The starting design is an 88-residue minibinder that rests its first and fourth helices against a mostly loop-built surface of a bacterial hydrogenase maturation protease.

Target sequence: MNTLVLGMGNAILTDDGVGIEIAHRLKERKPELDVVETSEAGIALLDFIVGYDRLIIVDSVKTEEGEPGELYKLEMGAMKPTSHLTSLHGVDIATAFELGQKLGYKMPQQVSIYAVEVKDNTSFGEECTEEVGGKIPLITEQIIGEEKL

Starting design: MKIPKMTREEGREQFVKLVRLVLKKYGKTLDEENEKIAEEVYEEIYDKGEDAADLFISFFKQFGVSAEKVRKVLTSYLSYLKERVKRQ

Here is the predicted structure of the unmutated complex.
Amino acid sequence: MNTLVLGMGNAILTDDGVGIEIAHRLKERKPELDVVETSEAGIALLDFIVGYDRLIIVDSVKTEEGEPGELYKLEMGAMKPTSHLTSLHGVDIATAFELGQKLGYKMPQQVSIYAVEVKDNTSFGEECTEEVGGKIPLITEQIIGEEKL
Amino acid sequence: MKIPKMTREEGREQFVKLVRLVLKKYGKTLDEENEKIAEEVYEEIYDKGEDAADLFISFFKQFGVSAEKVRKVLTSYLSYLKERVKRQ
């Protein structure tokens, strides 16, 4: 099975970089994984995704009532505009996926989306807040276990 | 659900904060003269995007920030600018 891990976010916006940090740790733990870390948006995401059998996305989310560091697992169908729980970058992923399907590209048939609740995603910072960062090791192991990596 | 975008002028203030953050990790501070230069760097990046990359890199390298680090910050900042600052 050809698997891509896609870590999404922005590494200079504190907790907005949590998906990138987790993707980086997944690569350290499993060096054979194809891992892409990106702050790209829109159709550019399609170039990373085409040709893989399985896609594992790690992203961030901010909700009104979520606990910082909480891990959500979403289905691709939940990434549509009518979704109640949307990652900060989820609209761009869903858009890229729909376009790839319409153009007849080989798109992943298995997609797992992980979103981590953030505390601060607006301040400049190259490290997550303590609340989110402290949970990264546990979240990394949870994803490894859930995805049988 | 997108965060409301800030104005060009607010973006300039935030860029100066980013400069201070990066320099602090290198034991440097931003004096008044270099703060004005940073604001000029922001305006060039705002207007030209990636075409202003050499100016961005040169600005940080004068403080001893490695080219590798500067390019990573630039990539992240260009994405931030696109997502968080209004275009005119």

From helix 1, binder Q14, L18 and L21 gather around target F124, with L18 also reaching target I12. From helix 4, binder S76 and Y77 lie against target I12, and binder Y80 meets target L13 and F124. The backbone of S76 hydrogen-bonds to target N10, while binder K25 and K69 form salt bridges with target E126.

Every structure and every effect on binding here is computed, not measured. Each variant is made from, and compared with, the working design, meaning the best so far. Substituted positions always belong to the binder.

Does Y to F at position 77 make this design a better binder?

Prediction: No, a worse one. Y77 lies against target I12, and with phenylalanine the binder has no reliable placement. The ring survives and only the hydroxyl goes, which suggests that this polar tip matters, although the contacts do not show how.

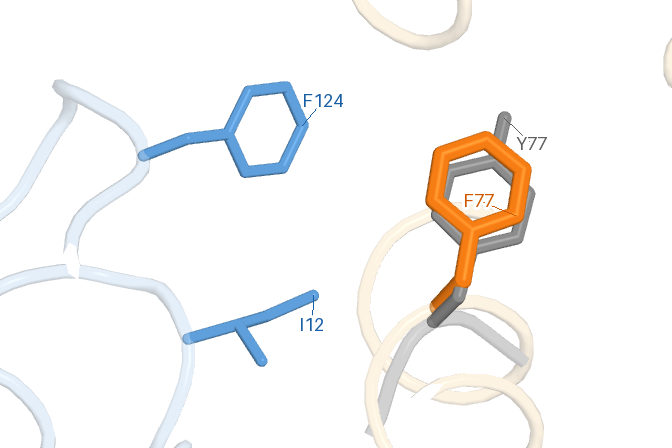
Y to F at position 77, overlaid on the earlier pose near target I12 and F124, with the old side chain gray, the new one orange and target residues blue. Dashes in these pictures mark polar contacts in a single prediction; the discussion ignores those that don't recur across predictions.

What's the binding outcome of E to H at position 83?

Prediction: A large reduction. E83, on helix 4, has no lasting contact with the target, yet histidine leaves the binder's position uncertain. No lost contact accounts for this.

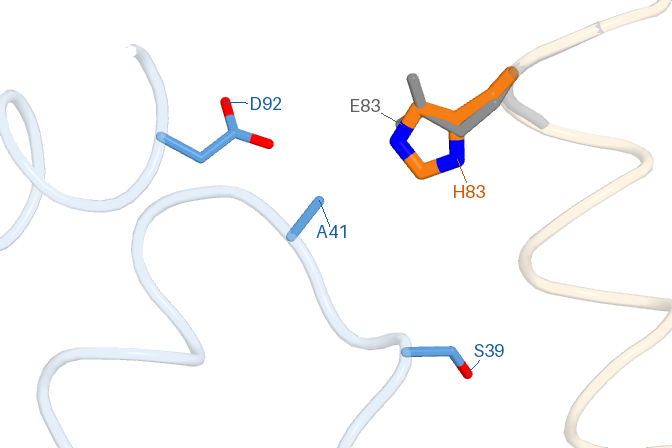
E to H at position 83, overlaid on the earlier pose near target S39, A41 and D92.

Up, down, or flat: binding after Q to R at position 14?

Prediction: Sharply down. Q14 rests against target F124, and with arginine no convincing complex emerges. A longer, charged side chain may fit poorly beside that aromatic ring.

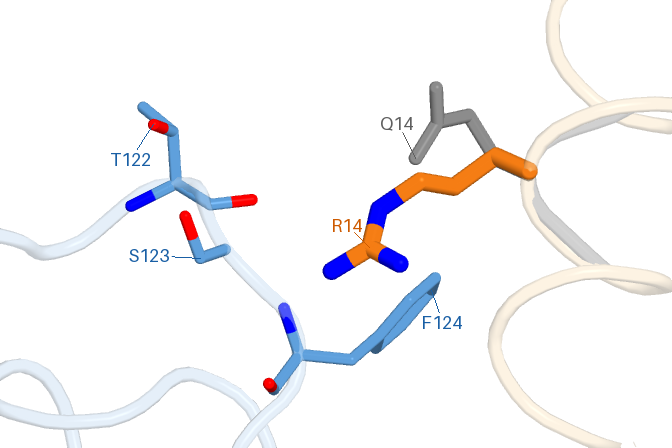
Q to R at position 14, overlaid on the earlier pose near target T122, S123 and F124.

Does E to S at position 83 improve binding?

Prediction: No, it makes it much worse. Serine is short and uncharged, and the variant finds no dependable pose. Since the glutamate has no steady partner on the target, the cause is unclear.

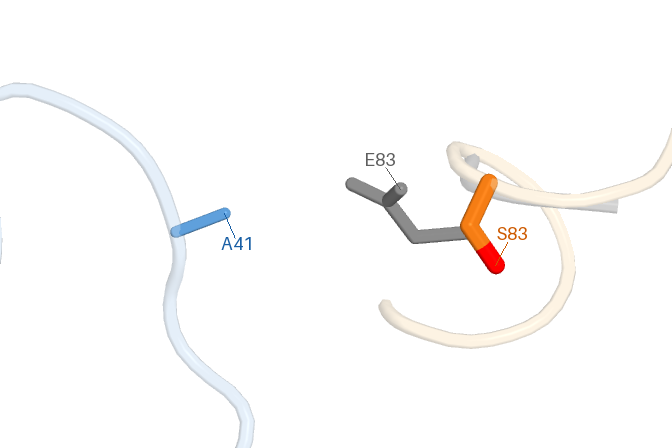
E to S at position 83, overlaid on the earlier pose near target A41.

What happens to binding with L to Q at position 18?

Prediction: A steep fall. L18 spans target I12 and F124, both hydrophobic, and the glutamine variant cannot be placed with confidence. Burying a polar amide between them is probably costly.

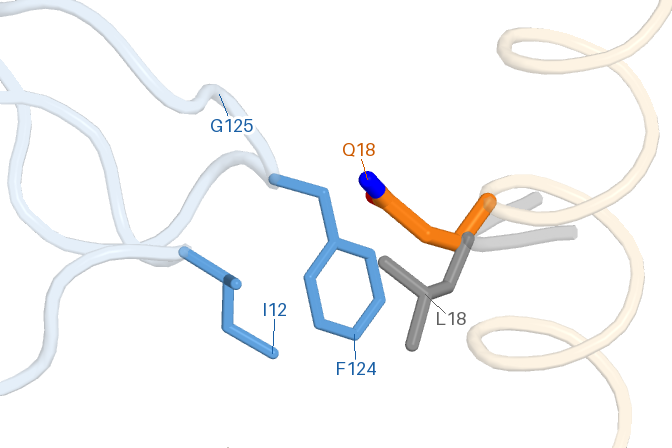
L to Q at position 18, overlaid on the earlier pose near target I12, F124 and G125.

Up, down, or flat: binding after K to P at position 2?

Prediction: Up. Neither residue keeps a contact with the target from this loop near the binder's N-terminus. Proline removes a charge and restricts the backbone, so an indirect effect is possible, but the contacts offer no explanation. This variant becomes the working design.

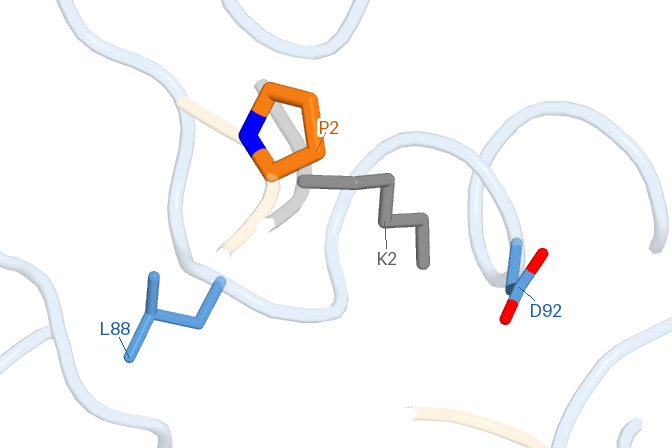
K to P at position 2, shown with target L88 and D92.

Does S to H at position 76 make a better binder?

Prediction: No, a much worse one. H76 loses serine's contacts with target N10 and I12, and the binder shifts, parting L18 from target I12 and K69 from target E126. New contacts do not compensate: binder M1 meets target E64, while Q14 touches target S123 and hydrogen-bonds to the backbone of target F124. The histidine ring may be too bulky for the original seat.

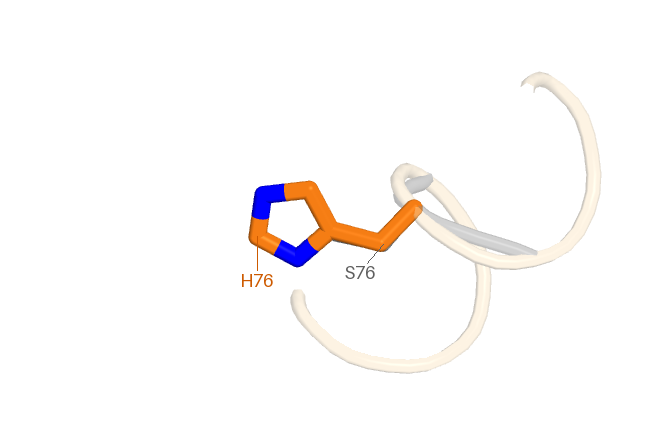
S to H at position 76, with the old binder laid onto the new pose and no target residue near enough to draw.

What's the binding outcome of E to Y at position 50, S to N at position 76 and L to M at position 81 together?

Prediction: A large reduction. Positions 50, on helix 3, and 81, on helix 4, have no steady target contact before or after, and N76 gives up target N10 and I12. The binder shifts, with M1 and Q14 gaining the same contacts as in the previous variant, while L18 leaves target I12 and both salt bridges to target E126 break. No single substitution can be blamed.

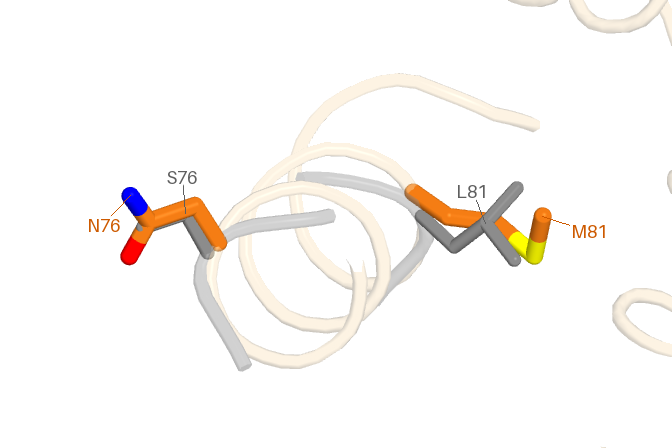
S to N at position 76 and L to M at position 81, with the old binder laid onto the new pose and no target residue near enough to draw.

Up, down, or flat: binding after Y to N at position 77?

Prediction: Far down. In the working design, Y77 touches target I12 and F124. Asparagine keeps F124 and hydrogen-bonds to target N10, but loses I12. The binder moves, adding contacts from Q14 to target S123 and the F124 backbone, and from L21 to target G125. These apparently count for less than the losses, which include L18's contact with target I12 and both salt bridges to target E126.

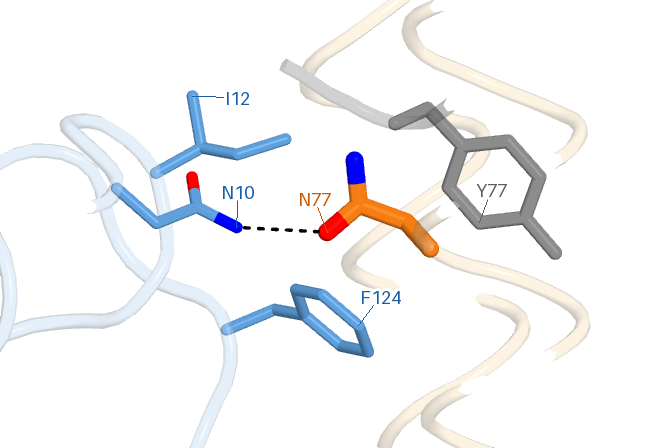
Y to N at position 77, with target N10, I12 and F124.

Does L to W at position 18 strengthen binding?

Prediction: No, it greatly weakens it. Leucine's fit against target I12 and F124 gives way to an uncertain pose. Tryptophan is hydrophobic but much larger, so size seems to matter here as well as polarity.

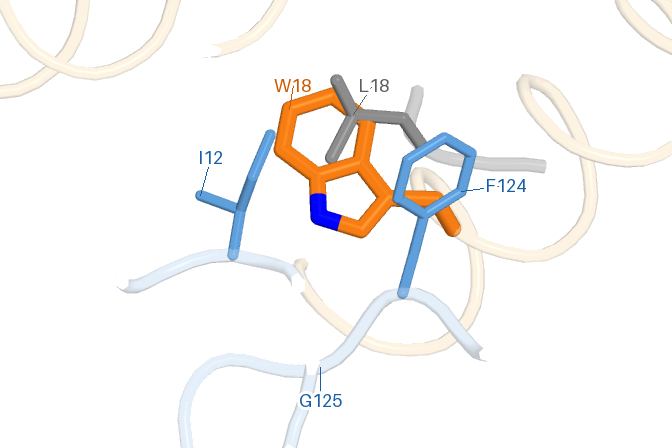
L to W at position 18, with target I12, F124 and G125.

How does binding respond to F to N at position 15, L to P at position 18 and L to Q at position 21?

Prediction: With a large drop. Binder F15 grazes target F124, both leucines press against it, and L18 also covers target I12. Without them, no trustworthy pose remains. The set strips hydrophobic surface from helix 1, and proline may distort the helix, but these effects cannot be separated.

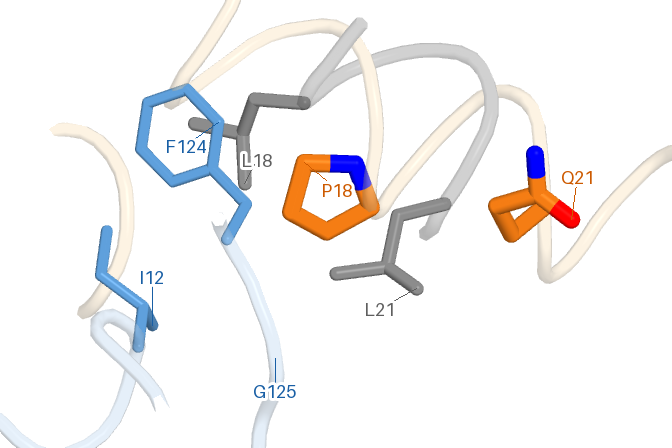
L to P at position 18 and L to Q at position 21, overlaid on the earlier pose near target I12, F124 and G125.

Up, down, or flat: binding after K to D at position 69?

Prediction: Steeply down. K69 forms a salt bridge with target E126, whereas aspartate would bring two negative charges together. Repulsion is a likely reason why the variant has no settled placement.

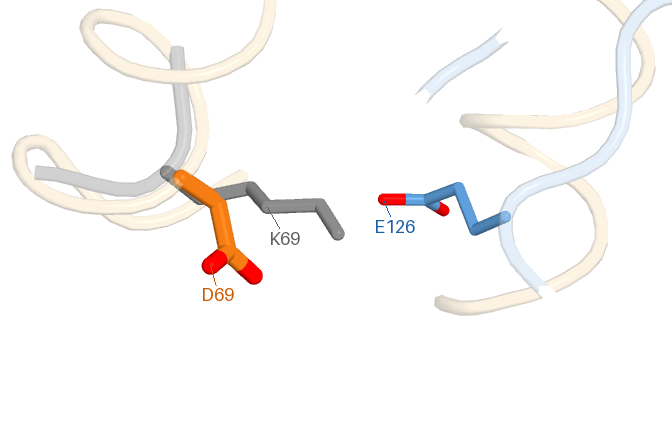
K to D at position 69, overlaid on the earlier pose near target E126.

Does E to N at position 83 make a better binder?

Prediction: No, a worse one. In the working design, E83 just brushes target S39 and H89, while the shorter, neutral asparagine holds no contact. Such faint interactions explain the loss only weakly.

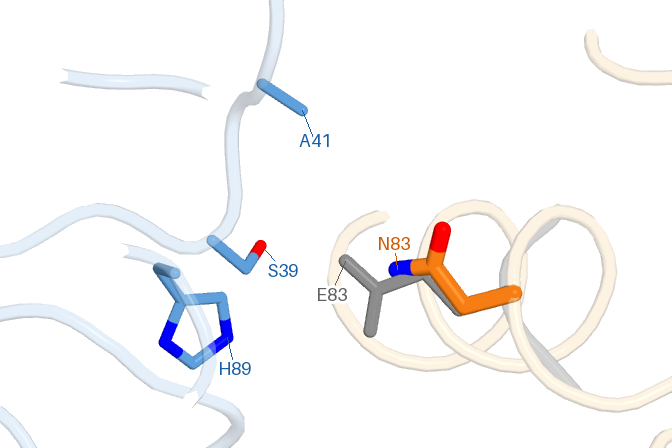
E to N at position 83, with target S39, A41 and H89.

What's the binding outcome of Y to G at position 77?

Prediction: A large reduction. Glycine removes the side chain that meets target I12 and F124, and the pose becomes doubtful. Its flexibility may also loosen helix 4.

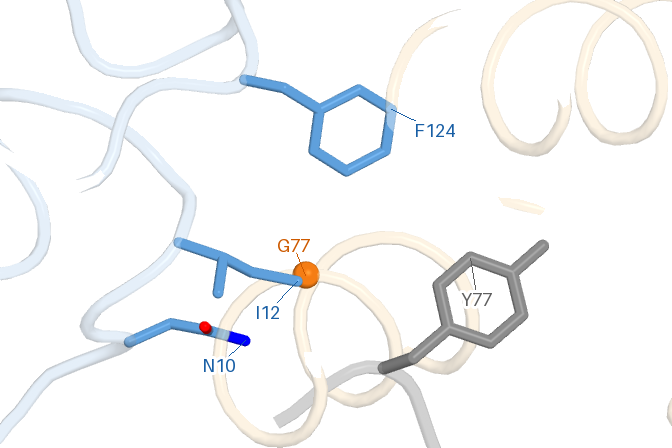
Y to G at position 77, overlaid on the earlier pose near target N10, I12 and F124.

Up, down, or flat: binding after Q to V at position 14?

Prediction: Far down. Glutamine reaches target F124, but with short, branched valine the binder has no clear seat. Given the arginine result, glutamine's particular length and neutral character may be what suits this spot.

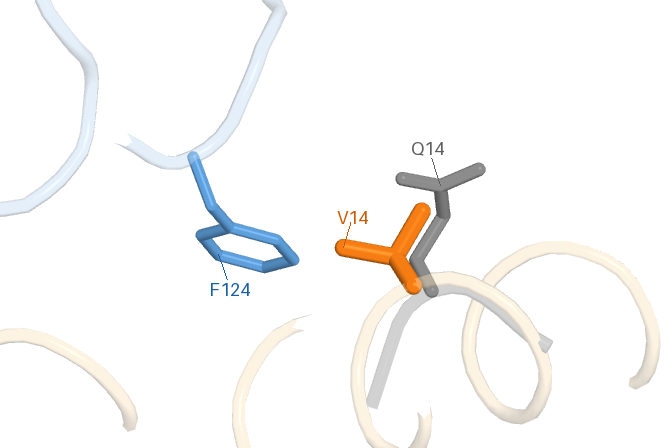
Q to V at position 14, overlaid on the earlier pose near target F124.

Do Q to F at position 14, S to Y at position 76 and R to N at position 84 improve binding?

Prediction: No, they make it much worse. In the working design, Q14 meets target F124, S76 meets target N10 and I12, and R84 forms a salt bridge with target D16 and a hydrogen bond to the backbone of target N121. The variant yields no reliable complex. Crowding by the rings and loss of the charge are both plausible causes, and neither is isolated.

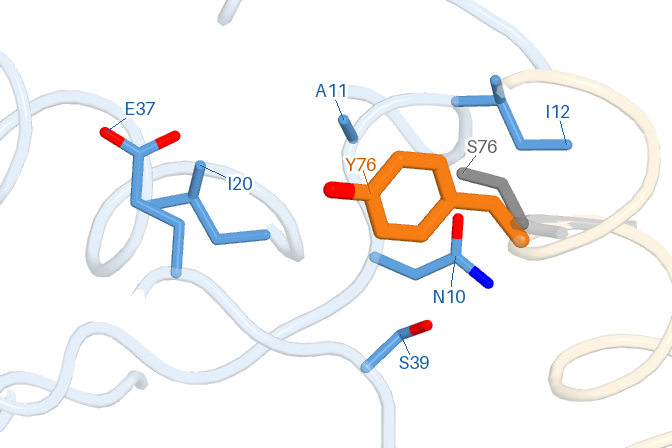
S to Y at position 76, overlaid on the earlier pose near target N10, A11, I12 and S39.

What happens to binding with Y to F at position 80?

Prediction: A reduction. Phenylalanine lies against target L13 and F124 just as tyrosine does. The hydroxyl appears to contribute something that these contacts do not reveal.

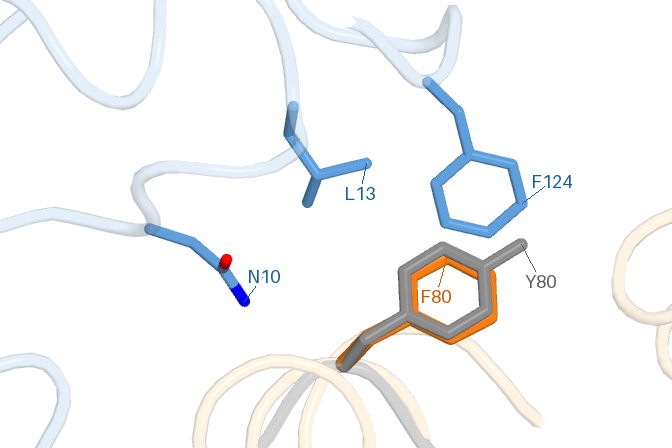
Y to F at position 80, with target N10, L13 and F124.

Up, down, or flat: binding after K to H at position 69?

Prediction: Strongly up. In place of lysine's salt bridge, histidine both hydrogen-bonds to target E126 and rests against it, and binder L21 gains contact with target G125. A compact ring able to donate a hydrogen bond may fit this glutamate better than a long, flexible chain. H69 joins P2 in the working design.

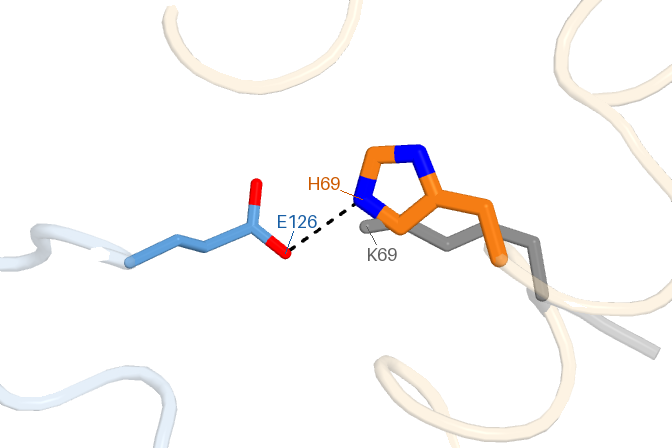
K to H at position 69, with target E126.

Do L to Y at position 21, S to N at position 76 and E to Y at position 83 make a better binder?

Prediction: Yes, they do. Y21 gives up target F124, keeps G125, and settles against E126, hydrogen-bonding to its backbone. N76 retains the backbone hydrogen bond to target N10, nestles against N10, A11 and I12, and adds a hydrogen bond to the A11 backbone. Y83 lies on target A41, where glutamate only skimmed target S39.

Elsewhere, binder K72 and K82 gain salt bridges to target E126 and E40 respectively, and binder S79 hydrogen-bonds to the backbone of target S39. Binder K25 loses its close packing against target E126, though the two still pair by charge. The gain belongs to the whole set, which is carried forward. N76 also appears in a much weaker variant, so its value may depend on its companions.

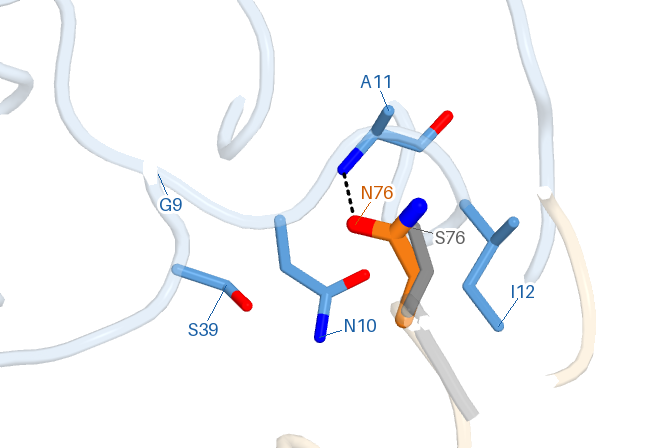
S to N at position 76, with target G9, N10, A11, I12 and S39.

This last variant is the best overall, carrying P2, Y21, H69, N76 and Y83. It is predicted to bind far better than the starting design, and its interface is modelled with confidence.

Final design: MPIPKMTREEGREQFVKLVRYVLKKYGKTLDEENEKIAEEVYEEIYDKGEDAADLFISFFKQFGVSAEHVRKVLTNYLSYLKYRVKRQ

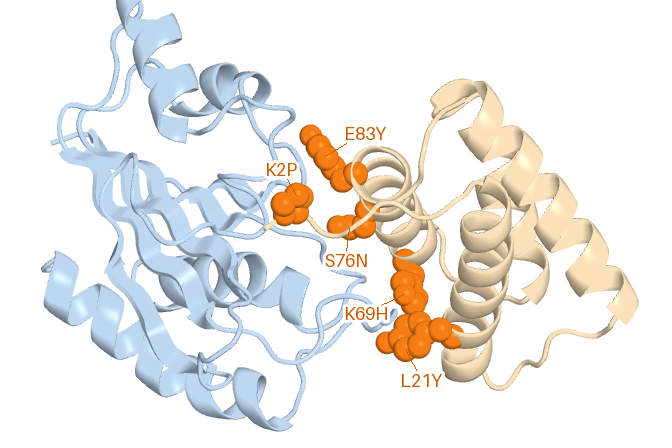
The final complex, with the target pale blue, the binder pale orange and the side chains that differ from the start as orange spheres.

What does this target want from a binder?

The predictions favor a close-fitting cover over target I12, L13 and F124, supplied by glutamine at binder position 14, a medium-sized hydrophobic leucine at 18, and tyrosines, hydroxyls included, at 77 and 80. Around that core they favor partners for the target's acidic residues: histidine at 69 and lysines at 25 and 72 for E126, lysine at 82 for E40, and arginine at 84 for D16. Binder Y21, N76 and Y83 are favored as a group that extends packing and hydrogen bonding along the target's loops, and P2 helps for no evident structural reason.

The predictions disfavor arginine or valine at 14, a polar or oversized residue at 18, a negative charge at 69, a bulky ring at 76, and trimming the tyrosine at 77 or 80. They also disfavor histidine, serine and asparagine at 83, so a position with little visible contact is not necessarily free to change.